The target is the flagellar protein FliT from Clostridium.

Target sequence: MNELRESLVKFNKLTLKIINNIKEGNIDSIDSLMDDRQEIINLIESIDYSKEEFIEICTELKIIENNNELEKMIKNKKEELRNEIGELKVTRKANSGYNHRNSNGLIFSKKI

Starting nanobody, numbered sequentially along the chain: EVQLVESGGGLVQAGGSLRLSCVASGITFEFDAAAWYRQPPGNERDWVATIIDTYTFYADSVKGRFTVSRDNAKNTLYLQMNSLEPEDTATYYCWDADNDIWGQGTLVTVSS

Predicted structure:
């Protein structure tokens, strides 16, 4: 049984689910899905695996490509919110949750 | 409680085809992220194919010969296996990512 592959499938599922929700304009669930994704990252960090095994599975499941798409969509969504807030002159800043999730690179930094 | 039951295994000549089914039972179930694995006699369980929403992913050894699909109206996951080779001989298992559950397996034997 390959605990790493199973965790990466779950990670990829959450990534694709967030992407689809953003495309559909459903932003209410994004924070909780991002929290679930972070919990999977934490689990993966506790698993003993080789760099070669990690790269192979990520390639098979296109994980890096999907993660890059999500990061781009979050960046674009943050820009939309900043522009909208500026137009309304509302003093509230964009939700800091987007900033915390946008900077997650821990799994991919282990590739080096 | 959700249970997975594989079927469709059996003895087939090399070059032949089989379609495996994995039926989910329980209250309400939907395959969102699922996979097929196989365990050759005396060997470790190997990944075969994964389906997440509309995306499919395949091990190199089966790419072009096997197709994973699902019919959520029937709570069924499928694996269409074409151009079977003796090396495909294994017990095949389905796995559901959301419930983290496995079926009991169905044996496929490919004779030369």
């Amino acid at each position: 049984m390959n605990e790493l592959r199973e965790s990466l499938v779950k990670f990829n599922k959450l990534t694709l689910k967030i992407i689809n929700n953003i495309k559909e304009g459903n932003i209410d669930s994004i924070d909780s899905l991002m929290d679930d994704r972070q919990e999977i990252i934490n689990l993966i960090e506790s698993i003993d695996y080789s760099k070669e095994e990690f790269i192979e599975i990520c390639t098979e499941l296109k994980i890096i490509e999907n993660n890059n798409e999500l990061e781009k969509m979050i960046k674009n969504k943050k820009e939309e919110l900043r522009n909208e807030i500026g137009e309304l002159k509302v003093t509230r800043k964009a939700n800091s949750g987007y900033n915390h999730r946008n900077s997650n690179g821990l799994i991919f930094s282990k590739k080096i | 409680e959700v249970q997975l039951v594989e079927s469709g295994g059996g003895l087939v000549q090399a070059g032949g085809s089989l379609r495996l089914s994995c039926v989910a039972s329980g209250i309400t179930f939907e395959f969102d992220a699922a996979a097929w694995y196989r365990q050759p006699p005396g060997n470790e369980r190997d990944w075969v194919a994964t389906i997440i929403d509309t995306y499919t992913f395949y091990a190199d050894s089966v790419k072009g010969r096997f197709t994973v699909s699902r019919d959520n109206a029937k709570n069924t996951l499928y694996l269409q296996m074409n151009s079977l080779e003796p090396e495909d001989t294994a017990t095949y298992y389905c796995w559901d990512a959301d419930n983290d559950i496995w079926g009991q397996g169905t044996l496929v034997t490919v004779s030369s």

Every structure and binding effect described here is a computed prediction, not a measurement.

## Variant 1: positions 55 and 100

The starting nanobody is the first template, the design to beat. What does Y55→I/D100→Y, in CDR2 and CDR3, do to it?

Prediction: The variant ranks far lower and is discarded. In the template, Y55 rests against target L16, while D100 forms a salt bridge with target K10 and sits near the like-charged target E6. The variant cannot be placed reliably, and the paired swaps leave the cause open.

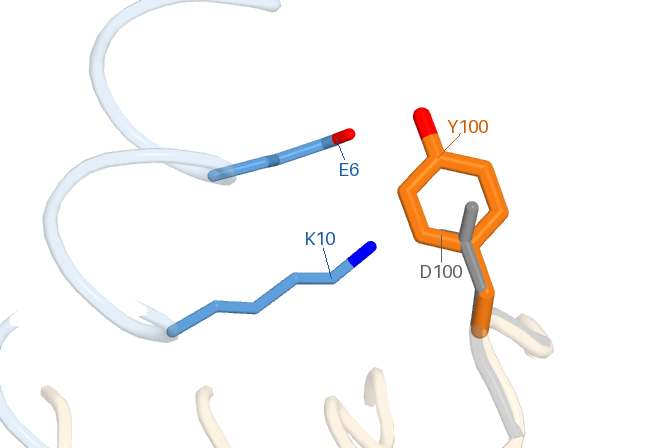
D100→Y overlaid on the template's pose near target E6 and K10, with the old side chain gray, the new one orange and target residues blue. The close-ups each come from a single predicted structure, whose polar contacts are dashed; only those that persist from model to model count as bonds in the text.

## Variant 2: position 52

How does I52→V, which removes one carbon from a CDR2 side chain, fare?

Prediction: It scores below the template, which stays. I52 lies against target N12, K13 and L16, whereas the valine variant has no dependable placement. Isoleucine's extra reach may be needed to fill this spot.

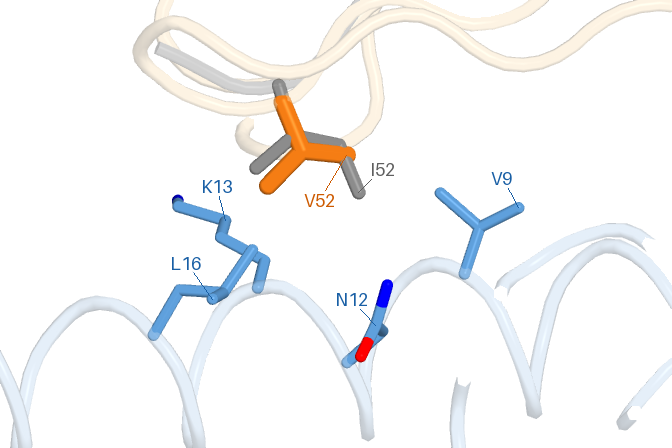
I52→V beside target V9, N12, K13 and L16.

## Variant 3: positions 33 and 53

What follows from A33→Y/D53→Q, in CDR1 and CDR2?

Prediction: Computed binding goes down sharply, and neither swap is kept. The template's small A33 touches target K13, and its D53 hydrogen-bonds to target N20. The variant's position is uncertain. Crowding by tyrosine is plausible, but the swaps cannot be judged separately.

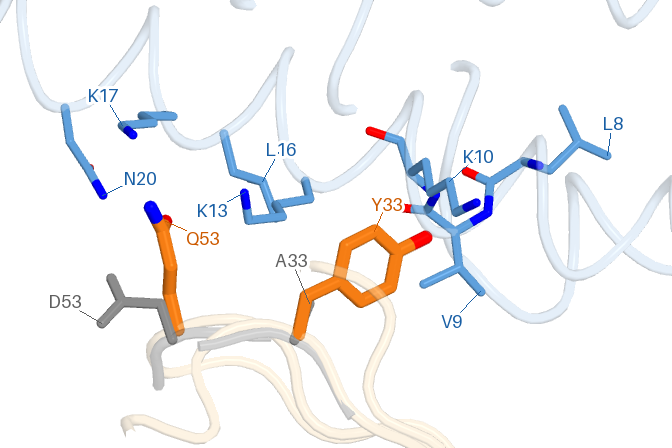
A33→Y/D53→Q overlaid on the template's pose, with target residues including K13, L16 and N20.

## Variant 4: position 55

What happens with Y55→N, a small polar side chain in place of a CDR2 ring?

Prediction: The swap is predicted to stabilize the complex, and this variant becomes the template. Y55 leans on target L16, which N55 only grazes, and framework W102 loses its contact with target M1. These losses do not explain the gain, though the ring appears dispensable.

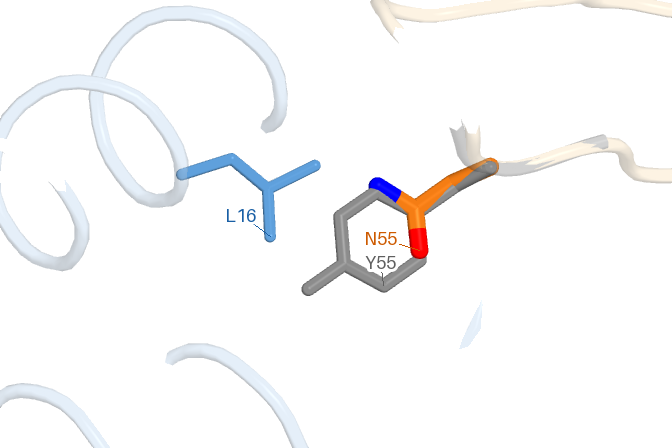
Y55→N next to target L16.

## Variant 5: position 57

How does F57→L in CDR2, aromatic to aliphatic, compare?

Prediction: It ranks about level, so the template keeps F57. Phenylalanine contacts target L61 and K62, while leucine contacts target E60 and L61.

Elsewhere, binder Y37 gains contact with target E6, and binder R45 gains a backbone hydrogen bond with target N2. Binder W47 loses target E60, and binder I52 loses target N12 and K13. These changes may roughly cancel.

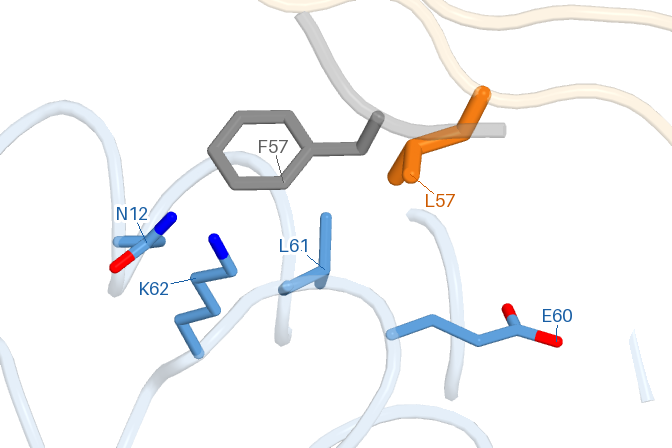
F57→L among target N12, E60, L61 and K62.

## Variant 6: position 97

What is the effect of A97→Y in CDR3?

Prediction: It is predicted to impair binding severely and is set aside. A97 only brushes target V9 and K10, and with tyrosine no reliable arrangement emerges. A light contact need not mean there is room for a ring.

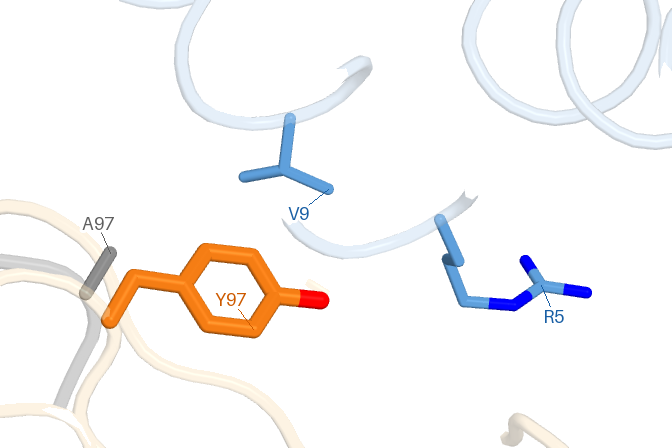
A97→Y near target R5 and V9.

## Variant 7: position 97

What about A97→F, the same ring without the hydroxyl?

Prediction: This also scores far below the template, and A97 stays. Alanine's faint contact with target V9 and K10 again gives way to an uncertain complex. Since both rings fare badly, bulk is a likelier cause than the hydroxyl.

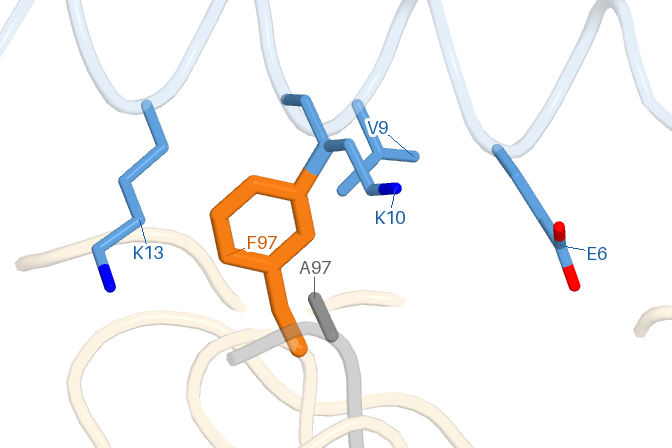
A97→F near target E6, V9, K10 and K13.

## Variant 8: position 100

What does D100→Y do by itself?

Prediction: It is predicted to destabilize the complex greatly, so D100 is retained. Tyrosine removes the charge next to target E6 but also the one that pairs with target K10, and no trustworthy pose results. The salt bridge may outweigh the repulsion, or the ring may not fit. This swap could be enough to explain variant 1.

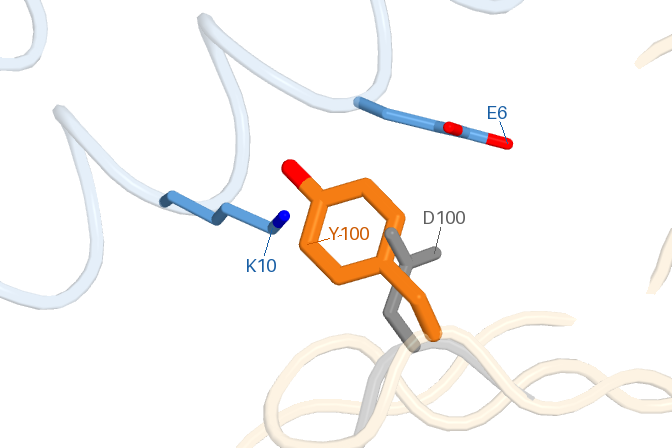
D100→Y overlaid on the template's pose beside target E6 and K10.

## Variant 9: position 57

Where does F57→Y, which adds a hydroxyl to the ring, rank?

Prediction: It ranks higher and becomes the template. Y57 lies against target L61 and K62 just as F57 does, so the contacts do not account for the gain. A ring with a polar tip may suit this boundary between hydrophobic and charged residues.

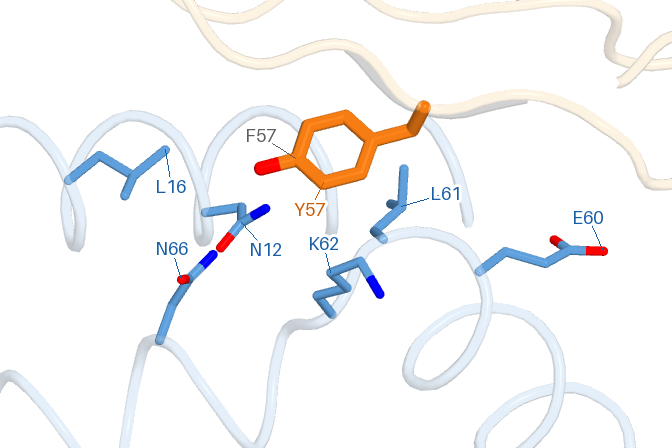
Y57 from F57→Y, with target residues including E60, L61 and K62.

## Variant 10: position 57

And how does Y57→H, a smaller and more polar ring, behave?

Prediction: Computed binding goes down, and Y57 stays. Histidine keeps target L61 and hydrogen-bonds to the backbone of target E60, but gives up target K62.

Binder Y37 shifts from target R5 to N2, and binder W102 reaches target E6. Binder T50 loses target L61, and binder I52 loses target L16. The new hydrogen bond seemingly cannot repay the lost hydrophobic contact.

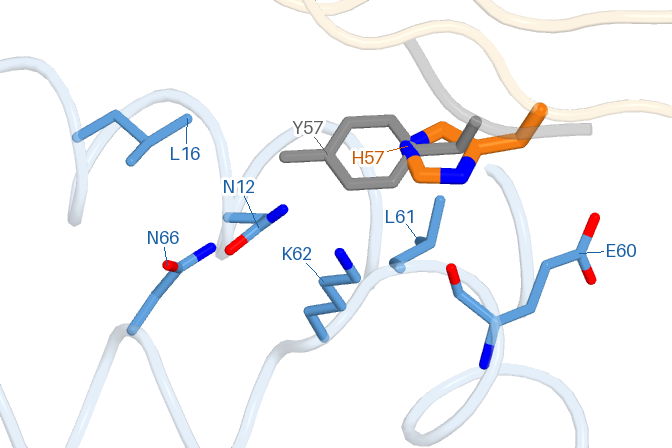
Y57→H with target residues including L16, E60, L61 and K62.

## Variant 11: position 50

What comes of T50→V, which trades a hydroxyl for a methyl in CDR2?

Prediction: The swap is predicted to improve binding and joins the template. Both side chains sit against target V9 and L61, and valine probably suits these hydrophobic neighbors better while keeping threonine's shape. Meanwhile, binder W102 gains contact with target E6, and binder Y57 loses target K62.

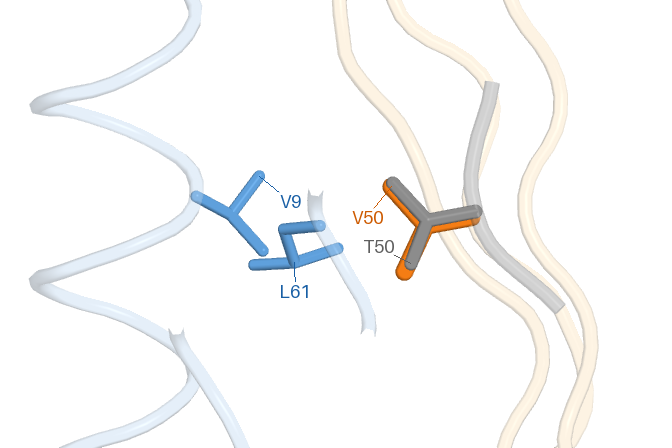
T50→V beside target V9 and L61.

## Variant 12: position 52

What does the larger side chain of I52→Y bring?

Prediction: The variant ranks much lower and is dropped. In this template I52 nestles against target V9, N12, K13 and L16, while the tyrosine variant has no clear placement. Together with the valine result, this suggests a site closely matched to isoleucine's size and shape.

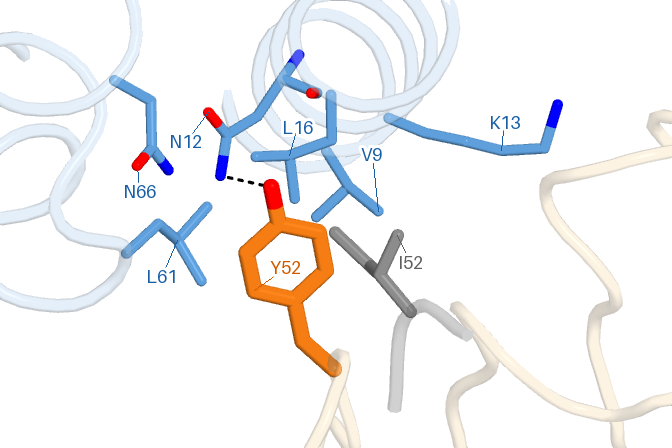
I52→Y with target residues including V9, N12, K13 and L16.

## Variant 13: position 53

What happens when D53→G removes a CDR2 side chain altogether?

Prediction: Computed binding is essentially unchanged, and the template stands. By now D53 only skims target N20, and glycine makes no lasting contact. The aspartate seems to contribute little.

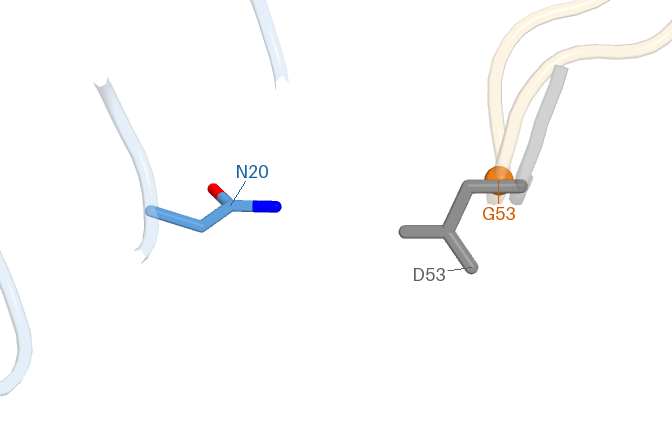
D53→G near target N20.

## Variant 14: positions 28 and 53

How does T28→I/D53→F, with hydrophobic side chains in CDR1 and CDR2, compare?

Prediction: It scores above the template, and both swaps are carried forward. Position 28 has no stable target contact before or after. Where D53 hardly reaches target N20, F53 lies across target K13, L16 and K17, presumably using the leucine and the lysines' hydrocarbon stems.

Binder E30 gains salt bridges with target K13 and K17, and binder Y57 regains target K62. Binder Y37 loses a hydrogen bond to target E6, and binder I52 loses target V9. The contacts point toward F53, but neither swap is tested alone.

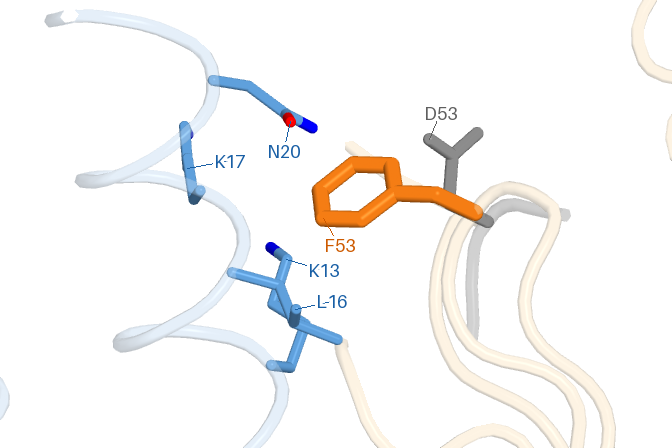
D53→F beside target K13, L16, K17 and N20.

## Variant 15: positions 30 and 97

What is the result of E30→F/A97→T, in CDR1 and CDR3?

Prediction: The pair is predicted to impair binding heavily and is not adopted. Phenylalanine cannot form E30's salt bridges with target K13 and K17, and threonine adds bulk where A97 lightly meets target V9 and K10. With no reliable structure, either swap or both could be responsible.

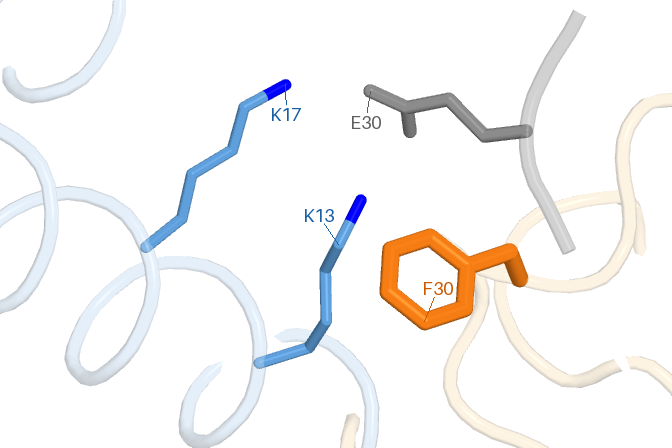
E30→F overlaid on the template's pose near target K13 and K17.

## Variant 16: position 98

How does D98→G in CDR3 fare?

Prediction: Computed binding goes down steeply, so D98 remains. Its salt bridge with target K13 dwindles to a glancing contact, and binder E30 also loses its bridges to target K13 and K17. Binder Y37 gains a hydrogen bond to target E6, and binder D100 is no longer close to that like charge, but these changes evidently fall short. D98 may anchor the wider charge network, and glycine may also loosen the loop.

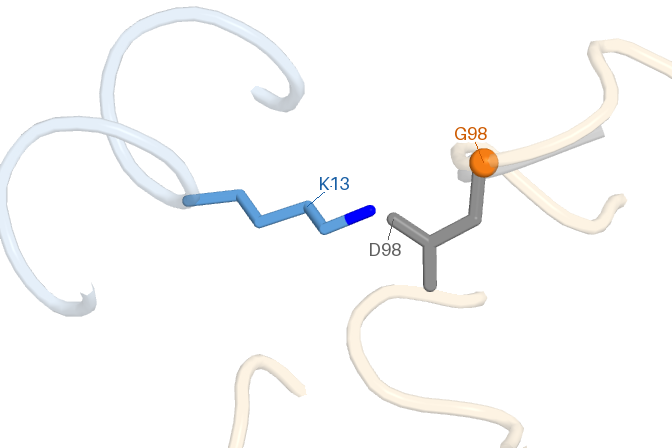
D98→G beside target K13.

## What the target wants

The best design is variant 14, which carries T28→I/T50→V/D53→F/Y55→N/F57→Y. It ranks far above the starting nanobody and has a confidently predicted interface.

Final sequence: EVQLVESGGGLVQAGGSLRLSCVASGIIFEFDAAAWYRQPPGNERDWVAVIIFTNTYYADSVKGRFTVSRDNAKNTLYLQMNSLEPEDTATYYCWDADNDIWGQGTLVTVSS

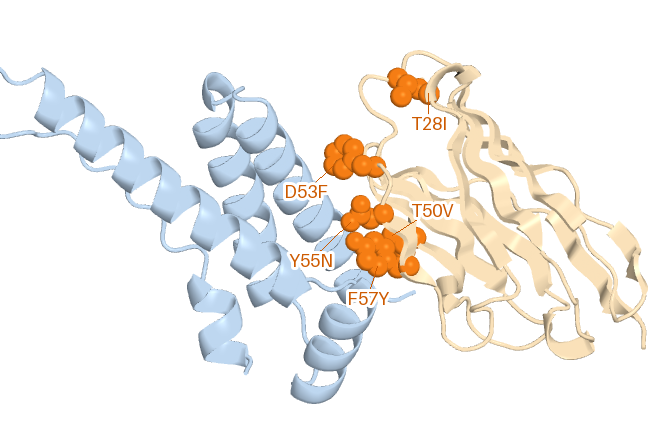
The final complex, with the target pale blue, the binder pale orange and side chains that differ from the start as orange spheres.

The predictions favor acidic side chains facing the target's helical lysines: binder D98 at K13, binder D100 at K10 and, on less direct evidence, binder E30 at K13 and K17.

They also favor closely fitted hydrophobic contact from CDR2. Binder V50 meets target V9 and L61, binder I52 meets target N12, K13 and L16, and binder Y57 meets target L61 and K62. Binder F53 covers target K13, L16 and K17, though its benefit is seen only alongside I28. At binder position 55, asparagine is preferred to tyrosine.

Binder W95 against target E6, V9 and K10, W47 against target R5 and E60, and W102 against target M1 complete the modelled interface, but these tryptophans are never varied.

The predictions argue against removing the binder's CDR3 aspartates, shrinking or enlarging I52, placing histidine at 57, or putting a ring at 97. Alanine is also the cautious choice at binder position 33, beside target K13, where tyrosine is tried only with another swap.